# Minibinder mutations against an archaeal MoaD/ThiS family protein

The target is a MoaD/ThiS family protein from Archaea.

Target sequence: MTMRVTIVHGGENILHDCEEGLTIREILDMIEIHPSTVLAVHDGVIVPHDSQLNGDVTLELITVSSGG

Starting binder sequence: SRRAVTRRLINLLRKYLEEAKNASPEEIDEVFERFINDIIRIARENGKLEEPPPLPAGVETPEELMDALFNVLQEMVEKYLSQ

Folding the sequences together gives this model.
């Protein structure tokens, strides 16, 4: 089954269609965002990068490091 | 509220990642200890955390310190939100 993960980052929306069951970390790797630079927020609450997503969802990414 | 706690944790992490980026080798342990103390204070104000996570072994560089701070916060959020 596929899902649409909408990533809100820096005022932009990225729509990412992928298989259900991927973790946030895996999705960040696919869209080339370094996991150590962002926190993922869902419904105003930080969710761990190892959380699996099993359906359409919107995640806000909050930059916490200038990254490399 | 959980949203208010979330904002405090994000701001705290940003502050300490910047300090970690600029930390000299002599400052690494002190920066980590201050971060842990601030996290514990927030956790106790909004619930409970009985023991802090340990410092990973071999943290010697600013980049390694930054990774440790990030990982500690992720672990604390996971424990805190499970309540």
């Amino acid at each position: 089954m596929t899902m649409r993960v909408t990533i809100v980052h820096g005022g932009e929306n990225i729509l990412h269609d992928c298989e259900e069951g991927l973790t946030i970390r895996e999705i960040l790797d696919m869209i080339e965002i370094h996991p150590s630079t962002v926190l993922a927020v869902h419904d105003g609450v930080i969710v761990p990068h190892d959380s699996q997503l099993n359906g359409d969802v919107t995640l806000e990414l909050i930059t916490v490091s200038s990254g490399g | 509220s959980r949203r208010a706690v979330t904002r405090r944790l994000i701001n705290l992490l940003r502050k300490y990642l910047e300090e970690a980026k600029n930390a000299s080798p002599e400052e690494i342990d002190e920066v980590f200890e201050r971060f842990i103390n601030d996290i514990i204070r927030i956790a106790r104000e909004n619930g409970k955390l009985e023991e802090p996570p340990p410092l990973p072994a071999g943290v010697e560089t600013p980049e390694e310190l930054m990774d440790a701070l990030f990982n500690v916060l992720q672990e604390m959020v996971e424990k805190y939100l499970s309540q």

Every effect comes from comparing modelled interfaces, so structures and outcomes alike are computed, not measured.

## Around the target's Leu39 and Pro48

Trial 1. What happens when the binder's helix 1 takes the mutation leucine 13 to phenylalanine?

Prediction: The variant is predicted to bind worse than the starting design, which remains the parent sequence, the best so far. Leu13 rests against the target's Leu39 and Val64. With phenylalanine the binder cannot be placed reliably, so crowding by the ring is only a guess.

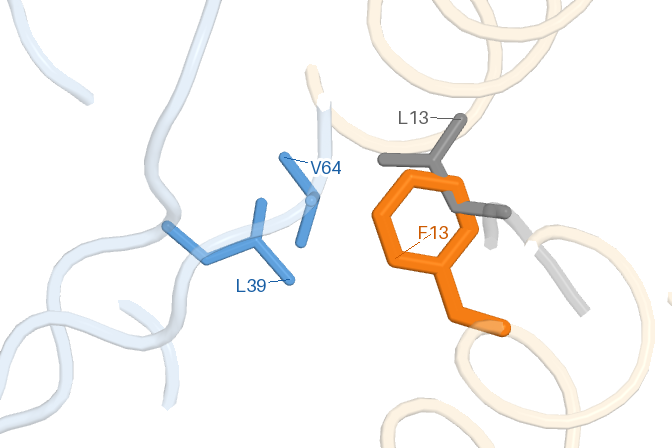
Leucine 13 to phenylalanine, with the old side chain gray, the new one orange and the target's Leu39 and Val64 blue. The close-ups each come from a single predicted structure, whose polar contacts are dashed; the discussion ignores those that don't recur across predictions.

Trial 2. How does glutamate 78 to arginine, in helix 3, fare?

Prediction: It is expected to enhance affinity greatly, and Arg78 joins the parent sequence. Both side chains touch the target's Pro48, but arginine adds a salt bridge to Asp50, whose negative charge probably suits it far better than glutamate. Elsewhere, binder Arg2 pairs with target Asp43, and binder Gln74 gains a hydrogen bond to the backbone of target His49.

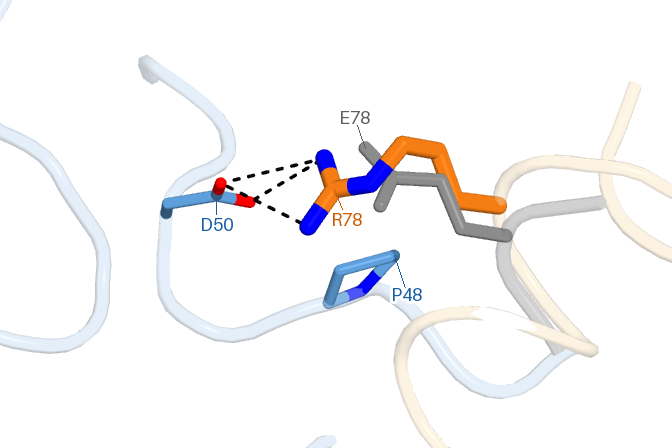
Glutamate 78 to arginine, with the target's Pro48 and Asp50.

## Around the target's Thr63, Gly44 and Ile46

Trial 3. What does arginine 14 to serine do in helix 1?

Prediction: Affinity is expected to fall. Arg14 hydrogen-bonds to the backbone of the target's Thr63 and lies against Val64, whereas the short serine scarcely reaches either. Binder Arg3 replaces Arg2 as the partner of target Asp43, but this does not make up the loss.

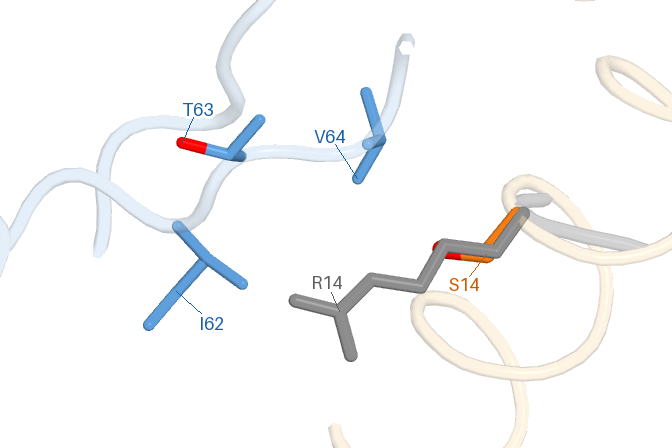
Arginine 14 to serine, with the target's Ile62, Thr63 and Val64.

Trial 4. What follows from threonine 6 to isoleucine, also in helix 1?

Prediction: This variant is predicted to bind far worse. Thr6 touches the target's Ile46 and hydrogen-bonds to the backbone of Gly44. Isoleucine has no hydroxyl for such a bond, a plausible cause, though its modelled complex is too uncertain to read.

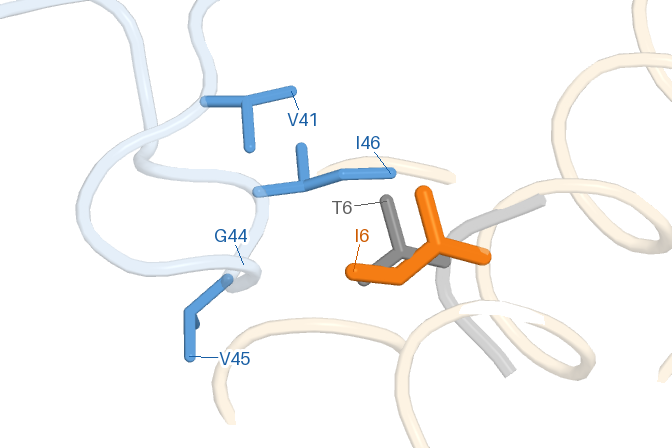
Threonine 6 to isoleucine, with the target's Val41, Gly44, Val45 and Ile46.

Trial 5. In helix 3, what is the effect of valine 77 to tyrosine?

Prediction: A large drop in affinity is expected. Val77 sits against the target's Ile46, and with tyrosine no dependable arrangement emerges. The site may need a compact nonpolar side chain.

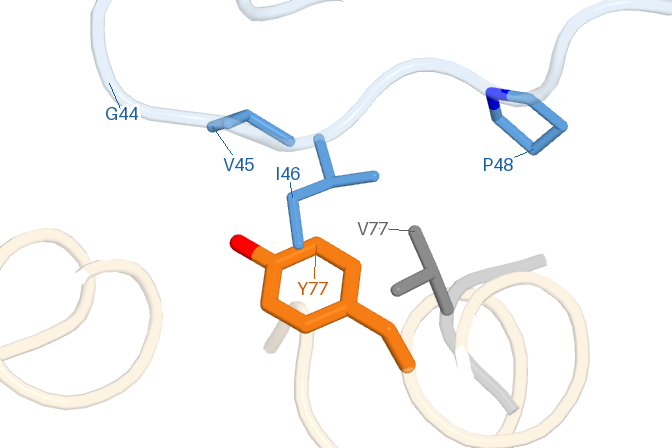
Valine 77 to tyrosine, with the target's Gly44, Val45, Ile46 and Pro48.

Trial 6. How does arginine 14 to methionine compare with the parent sequence?

Prediction: It is predicted to bind worse. Methionine keeps the contact with the target's Val64 but loses the hydrogen bond to Thr63. Serine also lacks that bond, which suggests it matters, although both variants lose the salt bridge from binder Arg2 to target Asp43 as well.

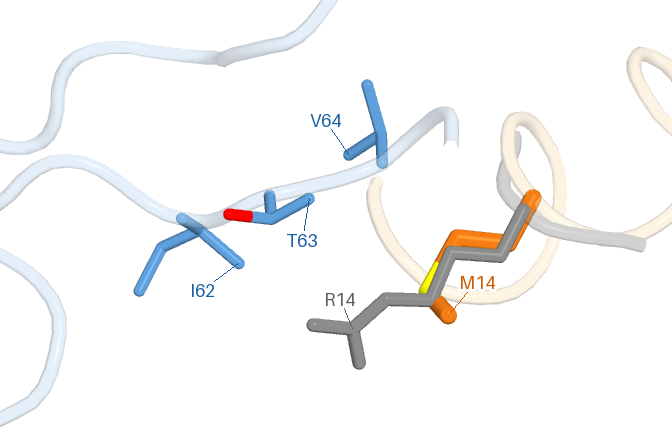
Arginine 14 to methionine, with the target's Ile62, Thr63 and Val64.

Trial 7. What about arginine 3 to leucine, near the start of helix 1?

Prediction: Modelled binding is essentially unchanged, and the parent sequence keeps Arg3. Arginine leans on the target's Gly44, while leucine only grazes it. Binder Arg2 again loses its bridge to target Asp43, so neither contact appears decisive.

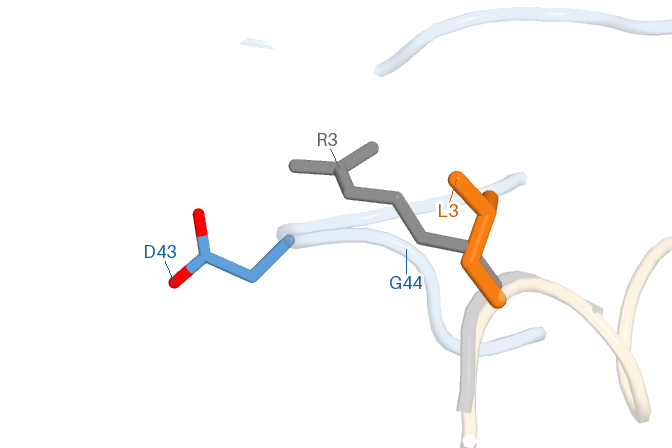
Arginine 3 to leucine, with the target's Asp43 and Gly44.

## A binder loop and the face of helix 3

Trial 8. What comes of glutamate 50 to proline, in a binder loop?

Prediction: The variant is predicted to bind better and becomes the parent sequence. Neither residue holds a lasting contact with the target, and the only new feature puts binder Glu75 near the like-charged target Asp50, so contacts do not explain the gain. Proline may stiffen the loop.

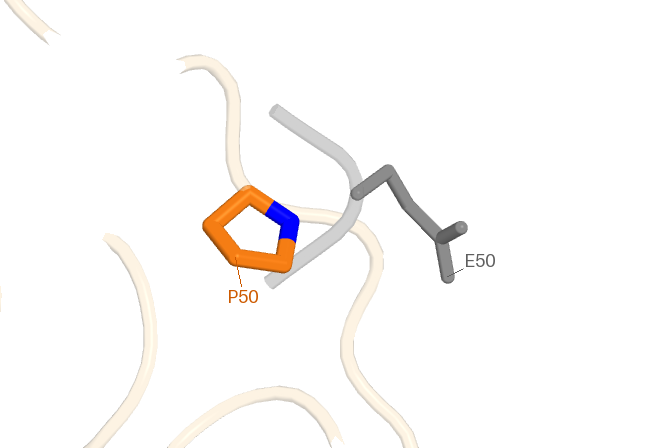
Glutamate 50 to proline, with no target residue near enough to draw.

Trial 9. How does valine 77 to threonine affect binding?

Prediction: It is expected to reduce affinity. Threonine has roughly valine's shape, but a hydroxyl replaces one methyl group, and contact with the target's Ile46 nearly vanishes. Together with the tyrosine result, this suggests that both size and nonpolar character count here.

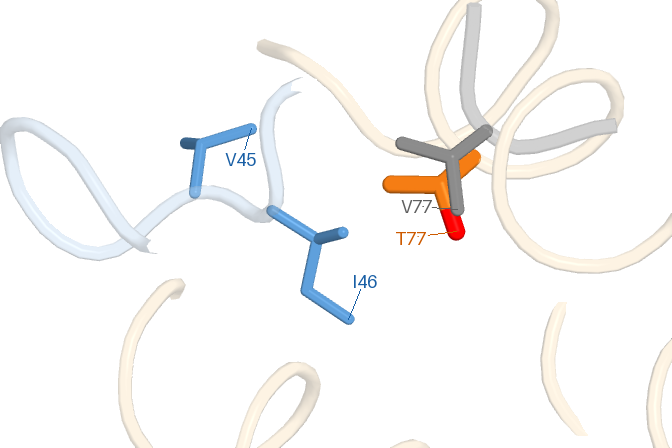
Valine 77 to threonine, with the target's Val45 and Ile46.

Trial 10. What is the result of arginine 78 to lysine?

Prediction: Weaker binding is predicted. Lysine still meets the target's Pro48 but forms no salt bridge with Asp50. Positive charge alone seems insufficient, perhaps because the bridge needs arginine's longer reach and broad guanidinium group.

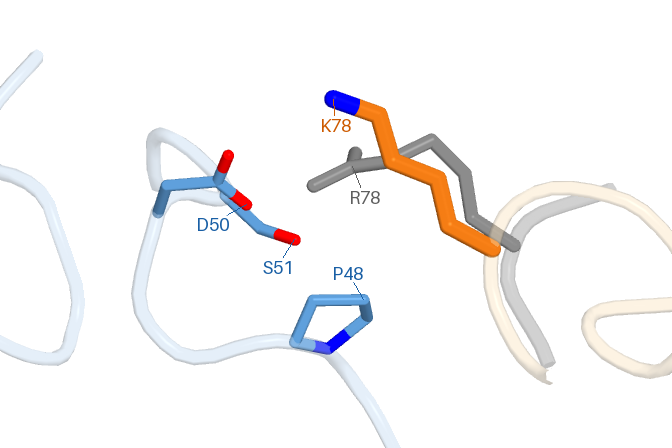
Arginine 78 to lysine, with the target's Pro48, Asp50 and Ser51.

Trial 11. What does arginine 78 to leucine do?

Prediction: It is expected to reduce affinity sharply. The bridge to the target's Asp50 disappears, and leucine hardly reaches Pro48. Giving up the charge and the packing too may explain why it costs more than lysine.

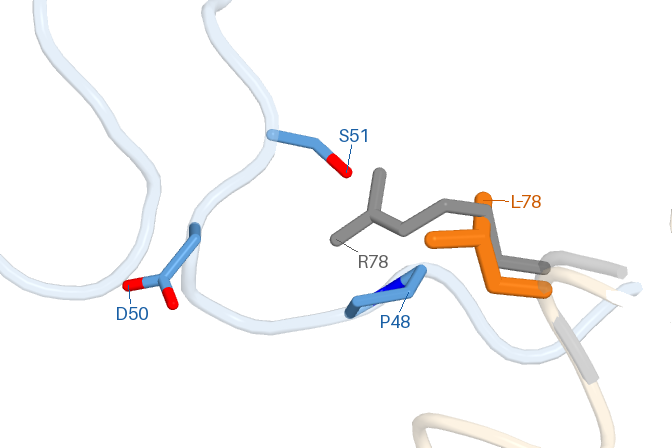
Arginine 78 to leucine, with the target's Pro48, Asp50 and Ser51.

## The target's Leu39, Ile46 and Val64 surface

Trial 12. How does leucine 13 to phenylalanine fare now that the parent sequence carries Pro50 and Arg78?

Prediction: It is predicted to bind far worse. The ring touches the target's Leu39 and Val64, as leucine does, but binder Phe70 loses its own contact with Val64. The extra bulk may disturb neighbouring packing, and a new salt bridge from binder Arg3 to target Glu60 does not compensate.

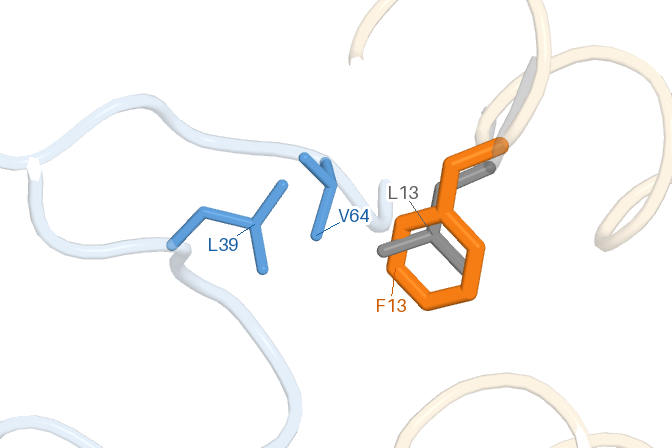
Leucine 13 to phenylalanine, with the target's Leu39 and Val64.

Trial 13. What happens with leucine 9 to methionine, in helix 1?

Prediction: Lower affinity is expected. Leu9 nestles against the target's Ile46, which methionine only brushes. The branched leucine probably fills this spot better than a slender, flexible chain.

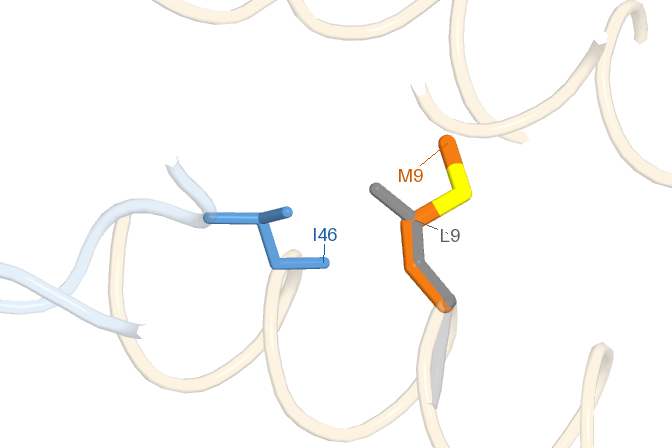
Leucine 9 to methionine, with the target's Ile46.

Trial 14. In helix 3, what follows from leucine 73 to valine?

Prediction: The binder is predicted to bind much worse. Leu73 presses against the target's Leu39. Valine may be too short to reach it, but the variant gives no trustworthy structure in which to check.

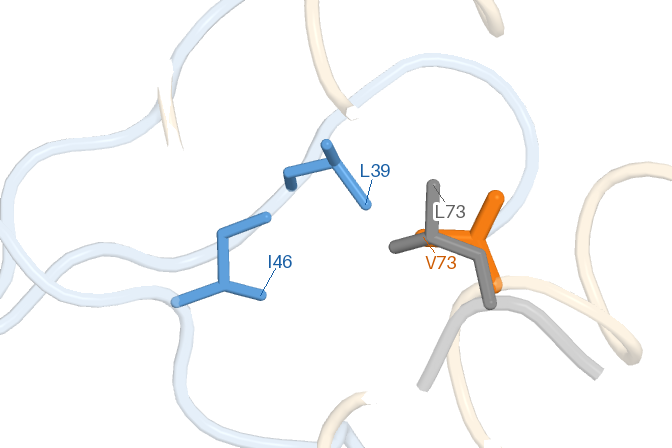
Leucine 73 to valine, with the target's Leu39 and Ile46.

Trial 15. What is the effect of leucine 17 to arginine, in helix 1?

Prediction: The mutation is expected to reduce affinity. Leucine's nonpolar contact with the target's Val64 gives way to hydrogen bonds with the backbone of Ser36 and Val64. Even with added contacts elsewhere, these may not repay the lost packing and the cost of drawing a charge away from water.

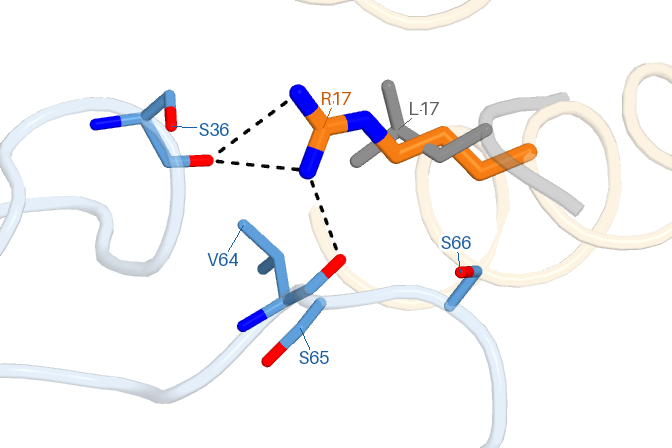
Leucine 17 to arginine, with the target's Ser36, Val64, Ser65 and Ser66.

Trial 16. How does glutamine 74 to phenylalanine, in helix 3, fare?

Prediction: It is predicted to bind better, and Phe74 enters the parent sequence. Glutamine touches the target's Pro48 and His49 and hydrogen-bonds to the His49 backbone. Phenylalanine gives up that bond but keeps both neighbours and also reaches Leu39 and Ile46. Covering more nonpolar surface probably outweighs the loss.

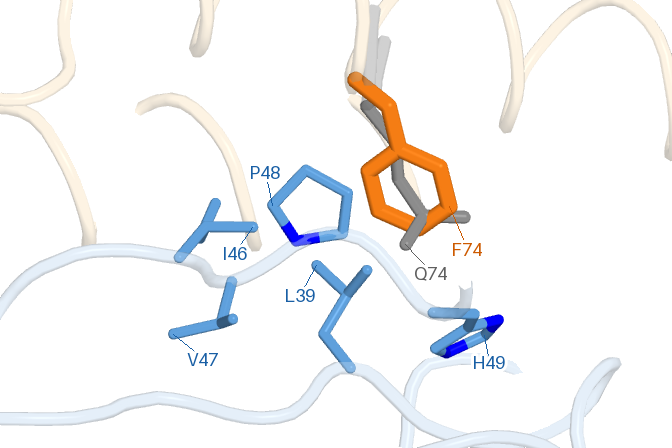
Glutamine 74 to phenylalanine, with the target's Leu39, Ile46, Val47, Pro48 and His49.

## The whole interface

The best design combines glutamate 50 to proline, glutamine 74 to phenylalanine and glutamate 78 to arginine. It is predicted to bind far better than the start, and its interface is modelled with confidence.

Final binder sequence: SRRAVTRRLINLLRKYLEEAKNASPEEIDEVFERFINDIIRIARENGKLPEPPPLPAGVETPEELMDALFNVLFEMVRKYLSQ

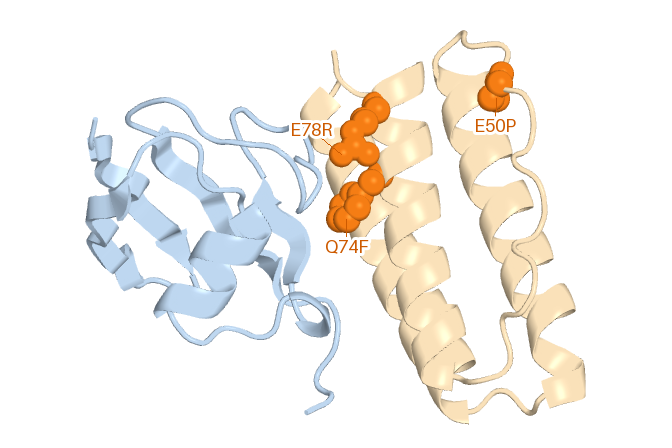
The final complex, with the target pale blue, the binder pale orange and side chains that differ from the start as orange spheres.

The predictions favor a closely fitted nonpolar face over the target's Leu39, Ile46 and Val64. On the binder, that means leucine at 9, 13, 17 and 73, a compact valine at 77 and an aromatic ring at 74. Ile10 and Phe70 extend this face, though neither is varied.

Around it, they favor three polar anchors on the binder: Thr6 for the backbone of target Gly44, Arg14 for the backbone of target Thr63, and Arg78 for target Asp50. Proline is preferred at binder loop position 50, and position 3 tolerates leucine.

They disfavor bulky rings at binder positions 13 and 77, a hydroxyl at 77, arginine at 17, methionine at 9, a shorter chain at 73, and mutations that remove an anchor, even one as mild as arginine 78 to lysine.